Interviewer: The target is an SRPBCC family protein from Pseudomonadota, possibly just one domain of it, and the binder is an 84-residue minibinder.

Target sequence: MSQQRIDVVQEFRKPVEEVFAYLADHNNLTKVFGIPVKRVRDGQGDVNGVGSVRSMGFAPLAVEETVVGVVQNQSIDYEITRGGGPLKNHHGRLTFTKTASGSRVQWSITFESPLPVVGTVVRQVLKQGLSMGLRKIA

Starting binder: DLSKEFSSEVVKKIKEKLIKLLKKNKSDSSVYKKVLDLVENNPPPSHMYPALTVAEIIELLAQGNDEEAEKLMKSLEEVMKKMQ

Folding the sequences together gives this model.
Amino acid sequence: MSQQRIDVVQEFRKPVEEVFAYLADHNNLTKVFGIPVKRVRDGQGDVNGVGSVRSMGFAPLAVEETVVGVVQNQSIDYEITRGGGPLKNHHGRLTFTKTASGSRVQWSITFESPLPVVGTVVRQVLKQGLSMGLRKIA
Amino acid sequence: DLSKEFSSEVVKKIKEKLIKLLKKNKSDSSVYKKVLDLVENNPPPSHMYPALTVAEIIELLAQGNDEEAEKLMKSLEEVMKKMQ
């Protein structure tokens, strides 16, 4: 099983609170990825908080991701909980940092793949998609 | 639209890796021929969704699991119609 890691960093000229609120809202992720994304289960206390679930993509190949950790204005952790294709043991984390000119987001993803070549293709596709998606909304 | 976001160089690298994997696992199945045609003549769109599913289909073919590969190929074809 091949282990893979992606780290994408994007600077924003916006306050960290604004960027966090935008990316924490599941329904805004359509604008990042260019595919349908909808919240399909509300979180505990916050509709986009811990326990909330988003559906991403088109039936019958849609995947679900569940938020498993939130630190307000600092981090969001999530995992694939349904579907996910070749991704095994997937974990995603967004980290938000205040900067002198605004804010910075680091989007980190780890996963495993049963084949190294397939895992490398998946890593390249995810890295490009995240980088371009974050740049689009910056 | 993210469909145009991948550079031609990234698309070329992904295509080369997928073709190498297909050549290693050559098959007479109809699914294999469909996937090969898709990769050679219609590279995956720039967003990650179809490329991930193509990679999984190739992996299933490599494992000899043609039945599941065919099921995924049908699902991919259905999704691609919705994306065009």

What is the site like?

Designer: It is largely hydrophobic. The target offers a helical face bearing V121, V122, V125, Q128 and M132, beside loops carrying F58 to L61, G85 and P86, and P114 and L115. The binder's third helix lies across the middle, flanked by its N-terminal loop, first helix and fourth helix. All structures and binding effects here are predicted by computation, not measured experimentally.

Interviewer: What does E56→Q/V79→L do to the starting binder?

Designer: It is expected to reduce affinity sharply. Binder E56 lay against target G85 and P86, and binder V79 against target F58 and L61. The variant cannot be placed reliably on the target, so there are no new contacts to explain the loss.

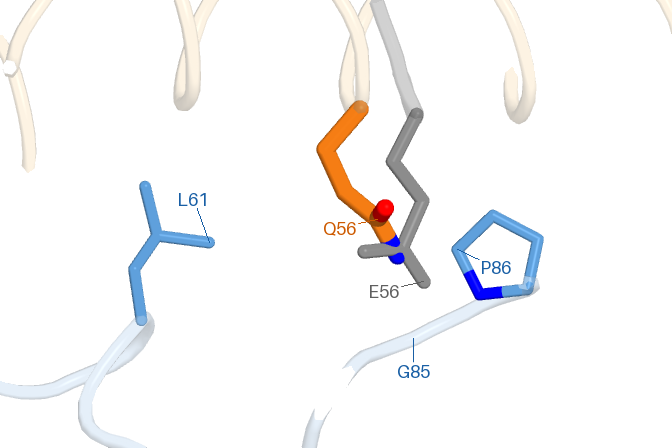
E56→Q near target L61, G85 and P86, with the old side chain gray, the new one orange and target residues blue. The close-ups each come from a single predicted structure, whose polar contacts are dashed; the text follows the consensus of the predictions, so the two can differ.

Interviewer: And E5→K/Y49→F?

Designer: Predicted affinity is essentially unchanged, so the starting design remains the running best. Binder residue 5 leaves target M132. Without its hydroxyl, residue 49 loses hydrogen bonds to the backbone of target F58, L61 and A62, but the ring stays in that loop and reaches target I35 as the pose shifts. Gains and losses may cancel.

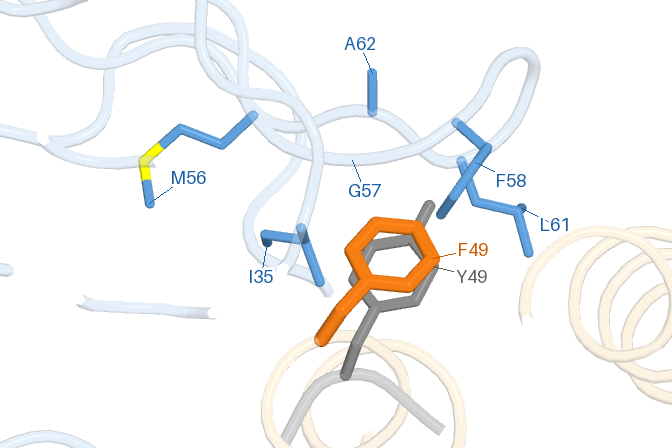
Y49→F among target I35, G57, F58, L61 and A62.

Interviewer: What about L21→Q/E56→D?

Designer: This pair is expected to enhance affinity greatly and becomes the running best. Binder L21 only grazed target V118, whereas Q21 rests against target L115 and V117. The shorter D56 still meets target G85 and P86. The pose shifts, bringing binder L2 onto target Q128 and G129, and binder E5 into a salt bridge with target R135. That new seating may be the benefit, though neither substitution can be credited alone.

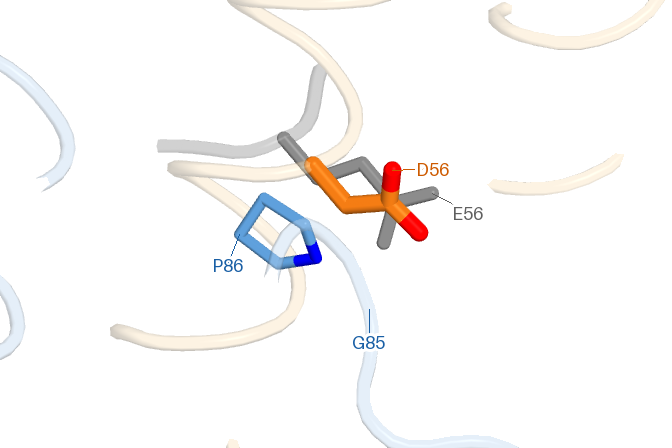
E56→D beside target G85 and P86.

Interviewer: How does E5→K/Q63→L fare?

Designer: A large reduction in affinity is expected. Binder L63 makes firmer contact with target P114, but K5 loses the salt bridge and only brushes target M132. A positive lysine near target R135 is a plausible cause. The earlier variant with K5 had no such bridge to lose.

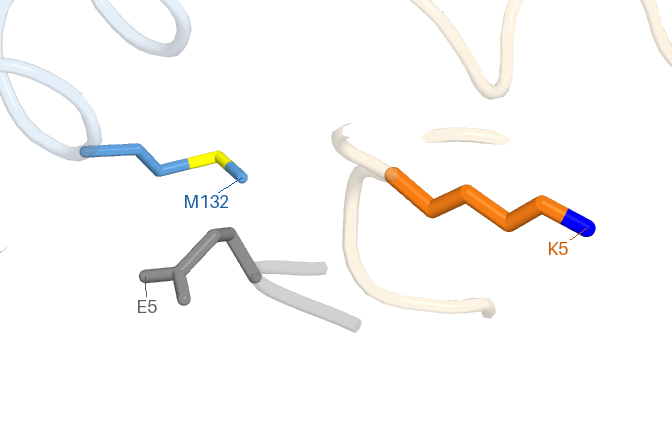
E5→K near target M132, with the old binder laid onto the new pose.

Interviewer: What happens with F6→R/Q21→M?

Designer: Affinity is expected to fall steeply. The binder's F6 ring lay along target Q124 and Q128, while arginine finds no lasting partner. M21 trades target L115 for V118, keeping V117. The pose moves and binder L2 leaves target Q128 and G129, suggesting that the ring helps seat the N-terminal loop.

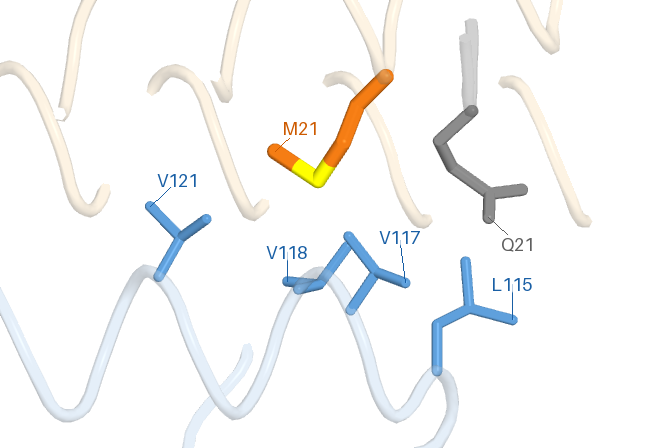
Q21→M near target L115, V117, V118 and V121.

Interviewer: And L18→Y/D56→M?

Designer: That is expected to reduce affinity heavily, and no dependable pose emerges. Binder L18 touched target V121, and binder D56 touched target G85 and P86. Both replacements are bigger, so crowding is conceivable, but there are no contacts to confirm it.

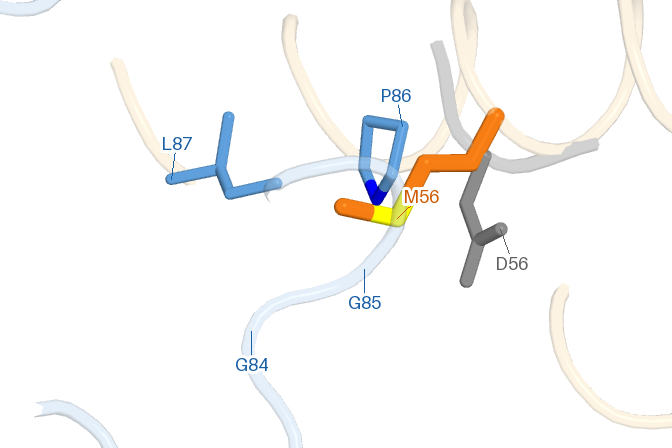
D56→M beside target G84, G85, P86 and L87, with the variant laid onto the earlier design's pose.

Interviewer: What comes of K17→L/A51→R?

Designer: The expected result is much lower affinity. Locally, contact grows: binder L17 adds target V121 to V117, and binder R51 leans on target V125. Yet binder L2 leaves target Q128 and G129, and the salt bridge disappears. A long, charged arginine against a hydrophobic face may displace the binder, though the pair is not separated.

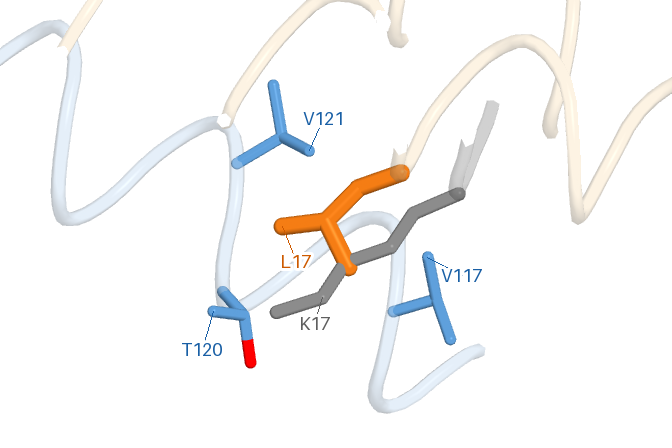
K17→L near target V117, T120 and V121.

Interviewer: How about L52→V/T53→Y?

Designer: This variant is expected to reduce affinity. Binder L52 spanned target L87 and V122, while the shorter valine gives up V122 and meets P86 and L87. Binder Y53 keeps its contact with target L61 and adds a hydrogen bond to its backbone. That apparently fails to offset the losses, which include binder F6's contact with target Q124.

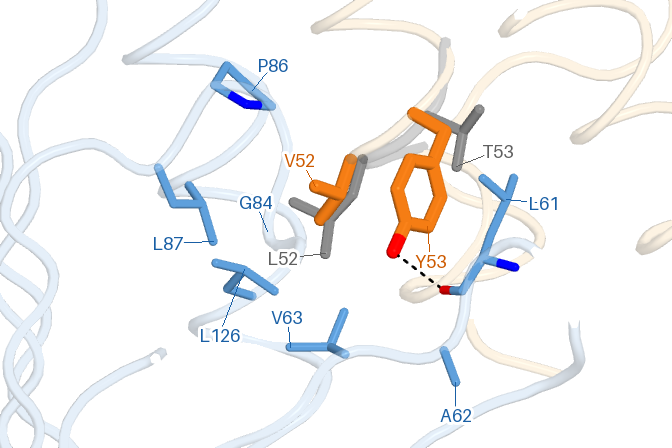
L52→V/T53→Y near target L61, P86, L87 and L126.

Interviewer: What is the effect of E5→D/P45→G?

Designer: Affinity is expected to drop a long way. Binder D5 retains the charge and still touches target M132, but forms no bridge to target R135, perhaps because it is too short. Binder G45 loses proline's faint contact with target V125 and may also loosen its own loop.

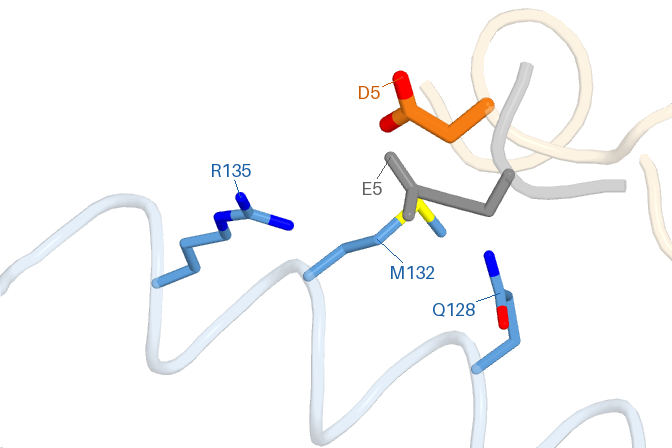
E5→D near target Q128, M132 and R135.

Interviewer: And L2→V/A62→Y?

Designer: Together they are expected to reduce affinity substantially. Binder L2 covered target Q128, G129 and M132, while V2 ends up at target G34, and the salt bridge goes too. Binder Y62 presses on target L115, which alanine scarcely reached. Leucine's length may help hold the N-terminus in place, or the tyrosine may be too bulky.

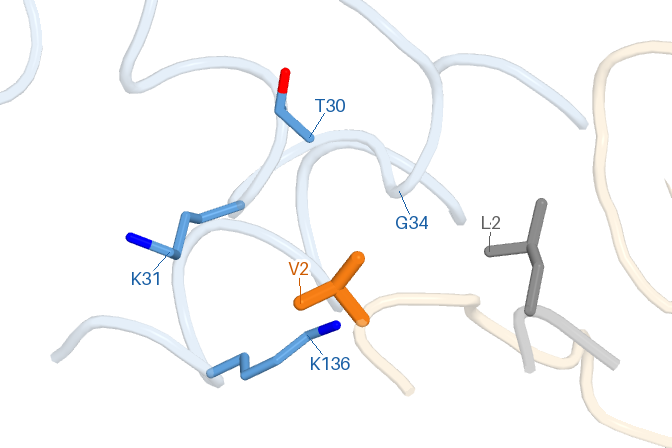
L2→V near target T30, K31, G34 and K136, with the old binder laid onto the new pose.

Interviewer: What does D1→E/F6→Y give?

Designer: A large expected loss of affinity. Binder residue 1 gives up a marginal contact with target M132. Binder Y6 leaves target Q124 and only skims Q128, while the salt bridge and binder L2's contacts with target Q128 and G129 vanish. Even small chemical changes seem able to unsettle this loop.

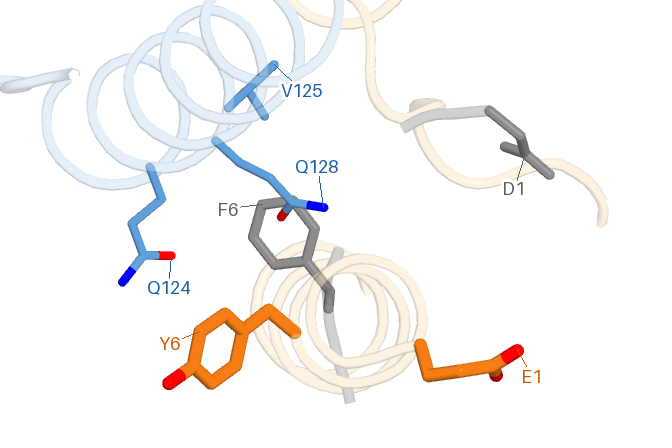
D1→E/F6→Y near target Q124, V125 and Q128.

Interviewer: What about A55→L/E59→Q?

Designer: These are expected to enhance affinity, and the variant becomes the running best. Binder A55 hardly reached the target, but leucine fills the space against target V121 and V122. Binder Q59 keeps glutamate's contacts with target P86, P114, L115 and V118, including the hydrogen bond to L115's backbone, and adds one to target S113. An amide can both donate and accept hydrogen bonds, and avoids burying a charge. Either substitution could be contributing.

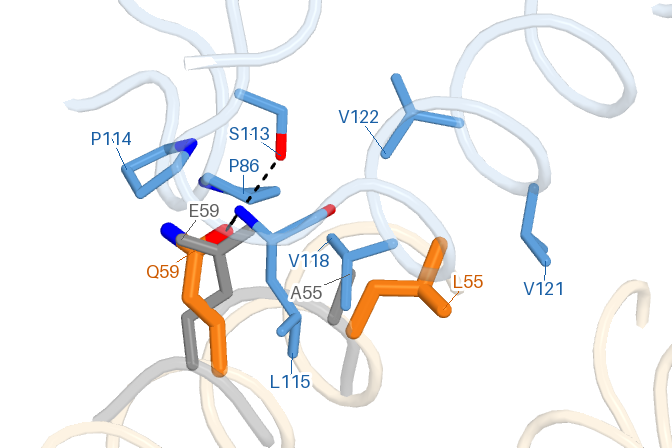
A55→L/E59→Q among target P86, S113, P114, L115, V118, V121 and V122.

Interviewer: How does L52→F/L72→F compare with that?

Designer: It is expected to reduce affinity. Binder F52 extends beyond target V122 to V125 and L126, while binder F72 loses leucine's light touch on target L61, and binder E78 leaves target P60. The contacts do not clearly explain the decline, though the rigid rings may fit less comfortably.

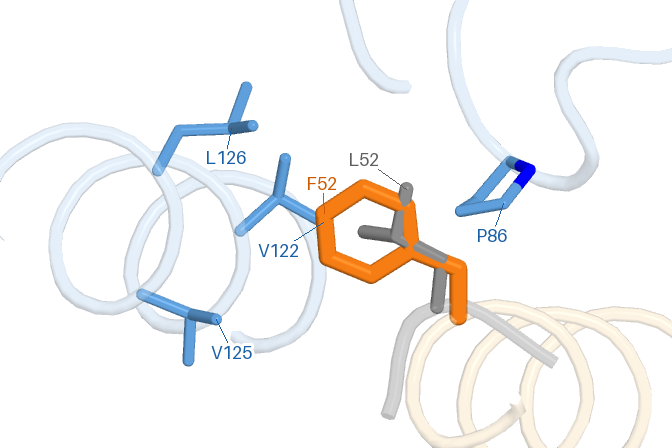
L52→F near target P86, V122, V125 and L126.

Interviewer: And D1→V/F6→Y?

Designer: Lower affinity is expected. Binder V1 has no stable contact. This time binder Y6 stays on target Q128 and hydrogen-bonds to the backbone of target V125, but it leaves Q124. The salt bridge is lost, as is binder L2's contact with target Q128. Both Y6 variants also replace D1, so tyrosine is only a suspect.

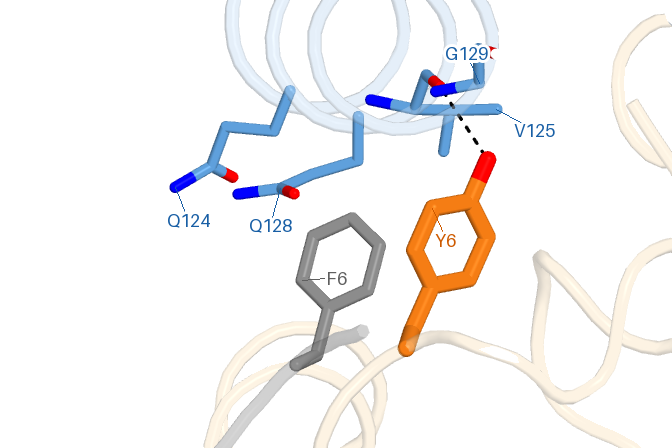
F6→Y near target Q124, V125, Q128 and G129.

Interviewer: What happens with D56→E/Q59→E?

Designer: Restoring both glutamates is expected to reduce affinity drastically. Binder D56 lay against target G85 and P86, and Q59 hydrogen-bonded to target S113 and L115, but now no trustworthy pose is found. Two long acidic side chains may suit these uncharged loops poorly. The starting binder did dock with both, however, so the surrounding residues probably matter.

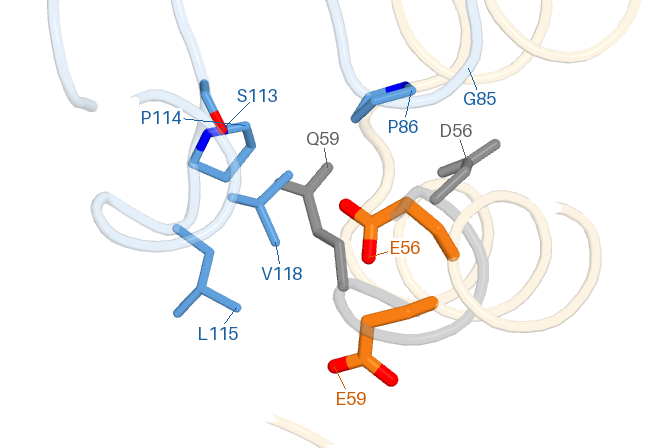
D56→E/Q59→E near target G85, P86, S113, P114, L115 and V118, with the variant laid onto the earlier design's pose.

Interviewer: What of Q63→L/S75→A?

Designer: This pair is expected to enhance affinity and is carried forward as the running best. Binder L63 settles against target P114, which glutamine only grazed. Binder A75 keeps serine's contacts with target P60 and L61, and both replacements suit such nonpolar neighbors. Binder H47 gains a hydrogen bond to target F33's backbone and binder M48 meets target F33 and G129, although the first helix loses some contact. L63's presence here suggests that K5 was the liability in their earlier pairing.

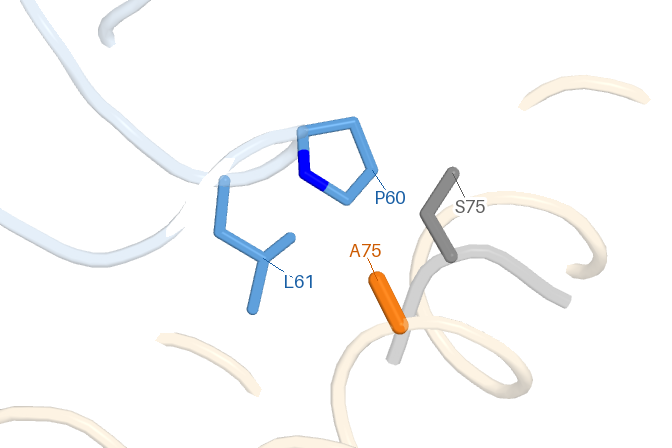
S75→A beside target P60 and L61.

Interviewer: How does L2→Y/L52→I fare?

Designer: Affinity is expected to decrease. Binder Y2 keeps target Q128 and M132 and adds V125, while binder I52 meets target V122, V125 and L126, just as leucine now does. The contacts offer no explanation, though isoleucine is generally less favorable than leucine in a helix.

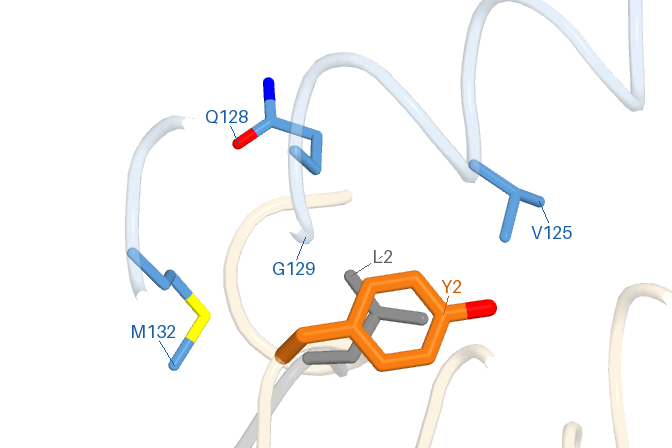
L2→Y near target V125, Q128, G129 and M132.

Interviewer: And K4→H/A51→M?

Designer: That is expected to reduce affinity. Binder residue 4 has no consistent target contact either way. Binder M51 reaches target V125, but binder H47 loses its hydrogen bond, Y49 leaves target L61 and L52 leaves target V122. As with arginine, a long side chain at 51 may pry its neighbors out of place.

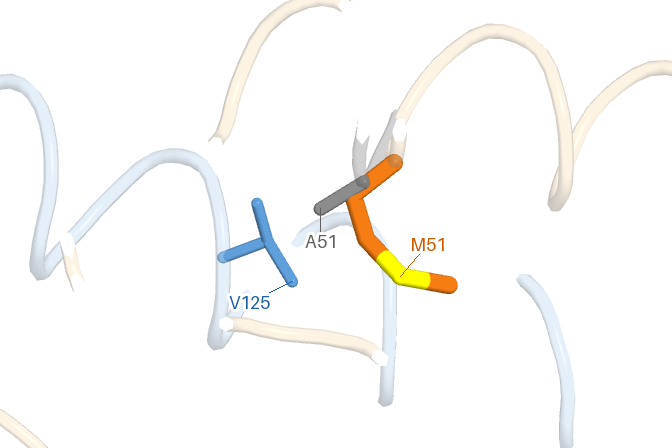
A51→M beside target V125.

Interviewer: Which design is best overall?

Designer: The one carrying L21→Q/A55→L/E56→D/E59→Q/Q63→L/S75→A. It has a confidently modelled interface and is expected to enhance affinity greatly over the start.

Final binder: DLSKEFSSEVVKKIKEKLIKQLKKNKSDSSVYKKVLDLVENNPPPSHMYPALTVLDIIQLLALGNDEEAEKLMKALEEVMKKMQ

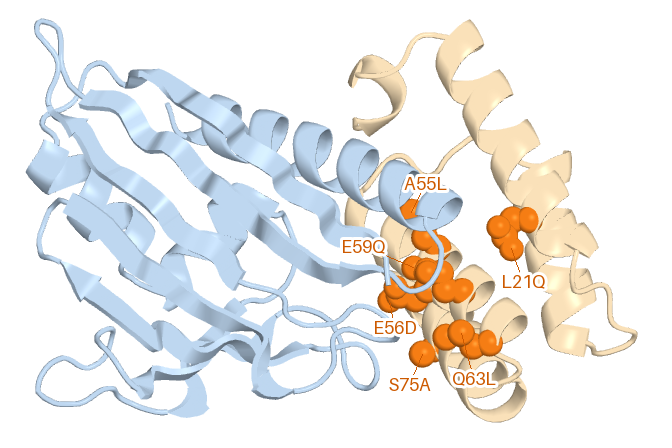
The final complex, with the target pale blue, the binder pale orange and side chains that differ from the start as orange spheres.

Interviewer: So what does this target want from a binder?

Designer: The predictions favor a well-fitted hydrophobic center, with binder L52 and L55 covering the target helix from V118 to L126, and M48 against target F33. Around it they favor an aromatic ring at binder 49 by target F58, and nonpolar L63 and A75 against target P114 and P60. The preferred polar residues on the binder are a short D56 by target P86, and the neutral amides Q21 by target L115 and Q59 by target S113. In the N-terminal loop, they favor binder L2 and F6 along target Q128, with E5 reaching target R135.

They argue against long side chains at binder 51, replacing leucine at 52, longer residues at 56, and changes that break the salt bridge. Because the substitutions come in pairs, each preference is an inference, but extra contact at one position repeatedly fails to pay when the rest of the interface slips.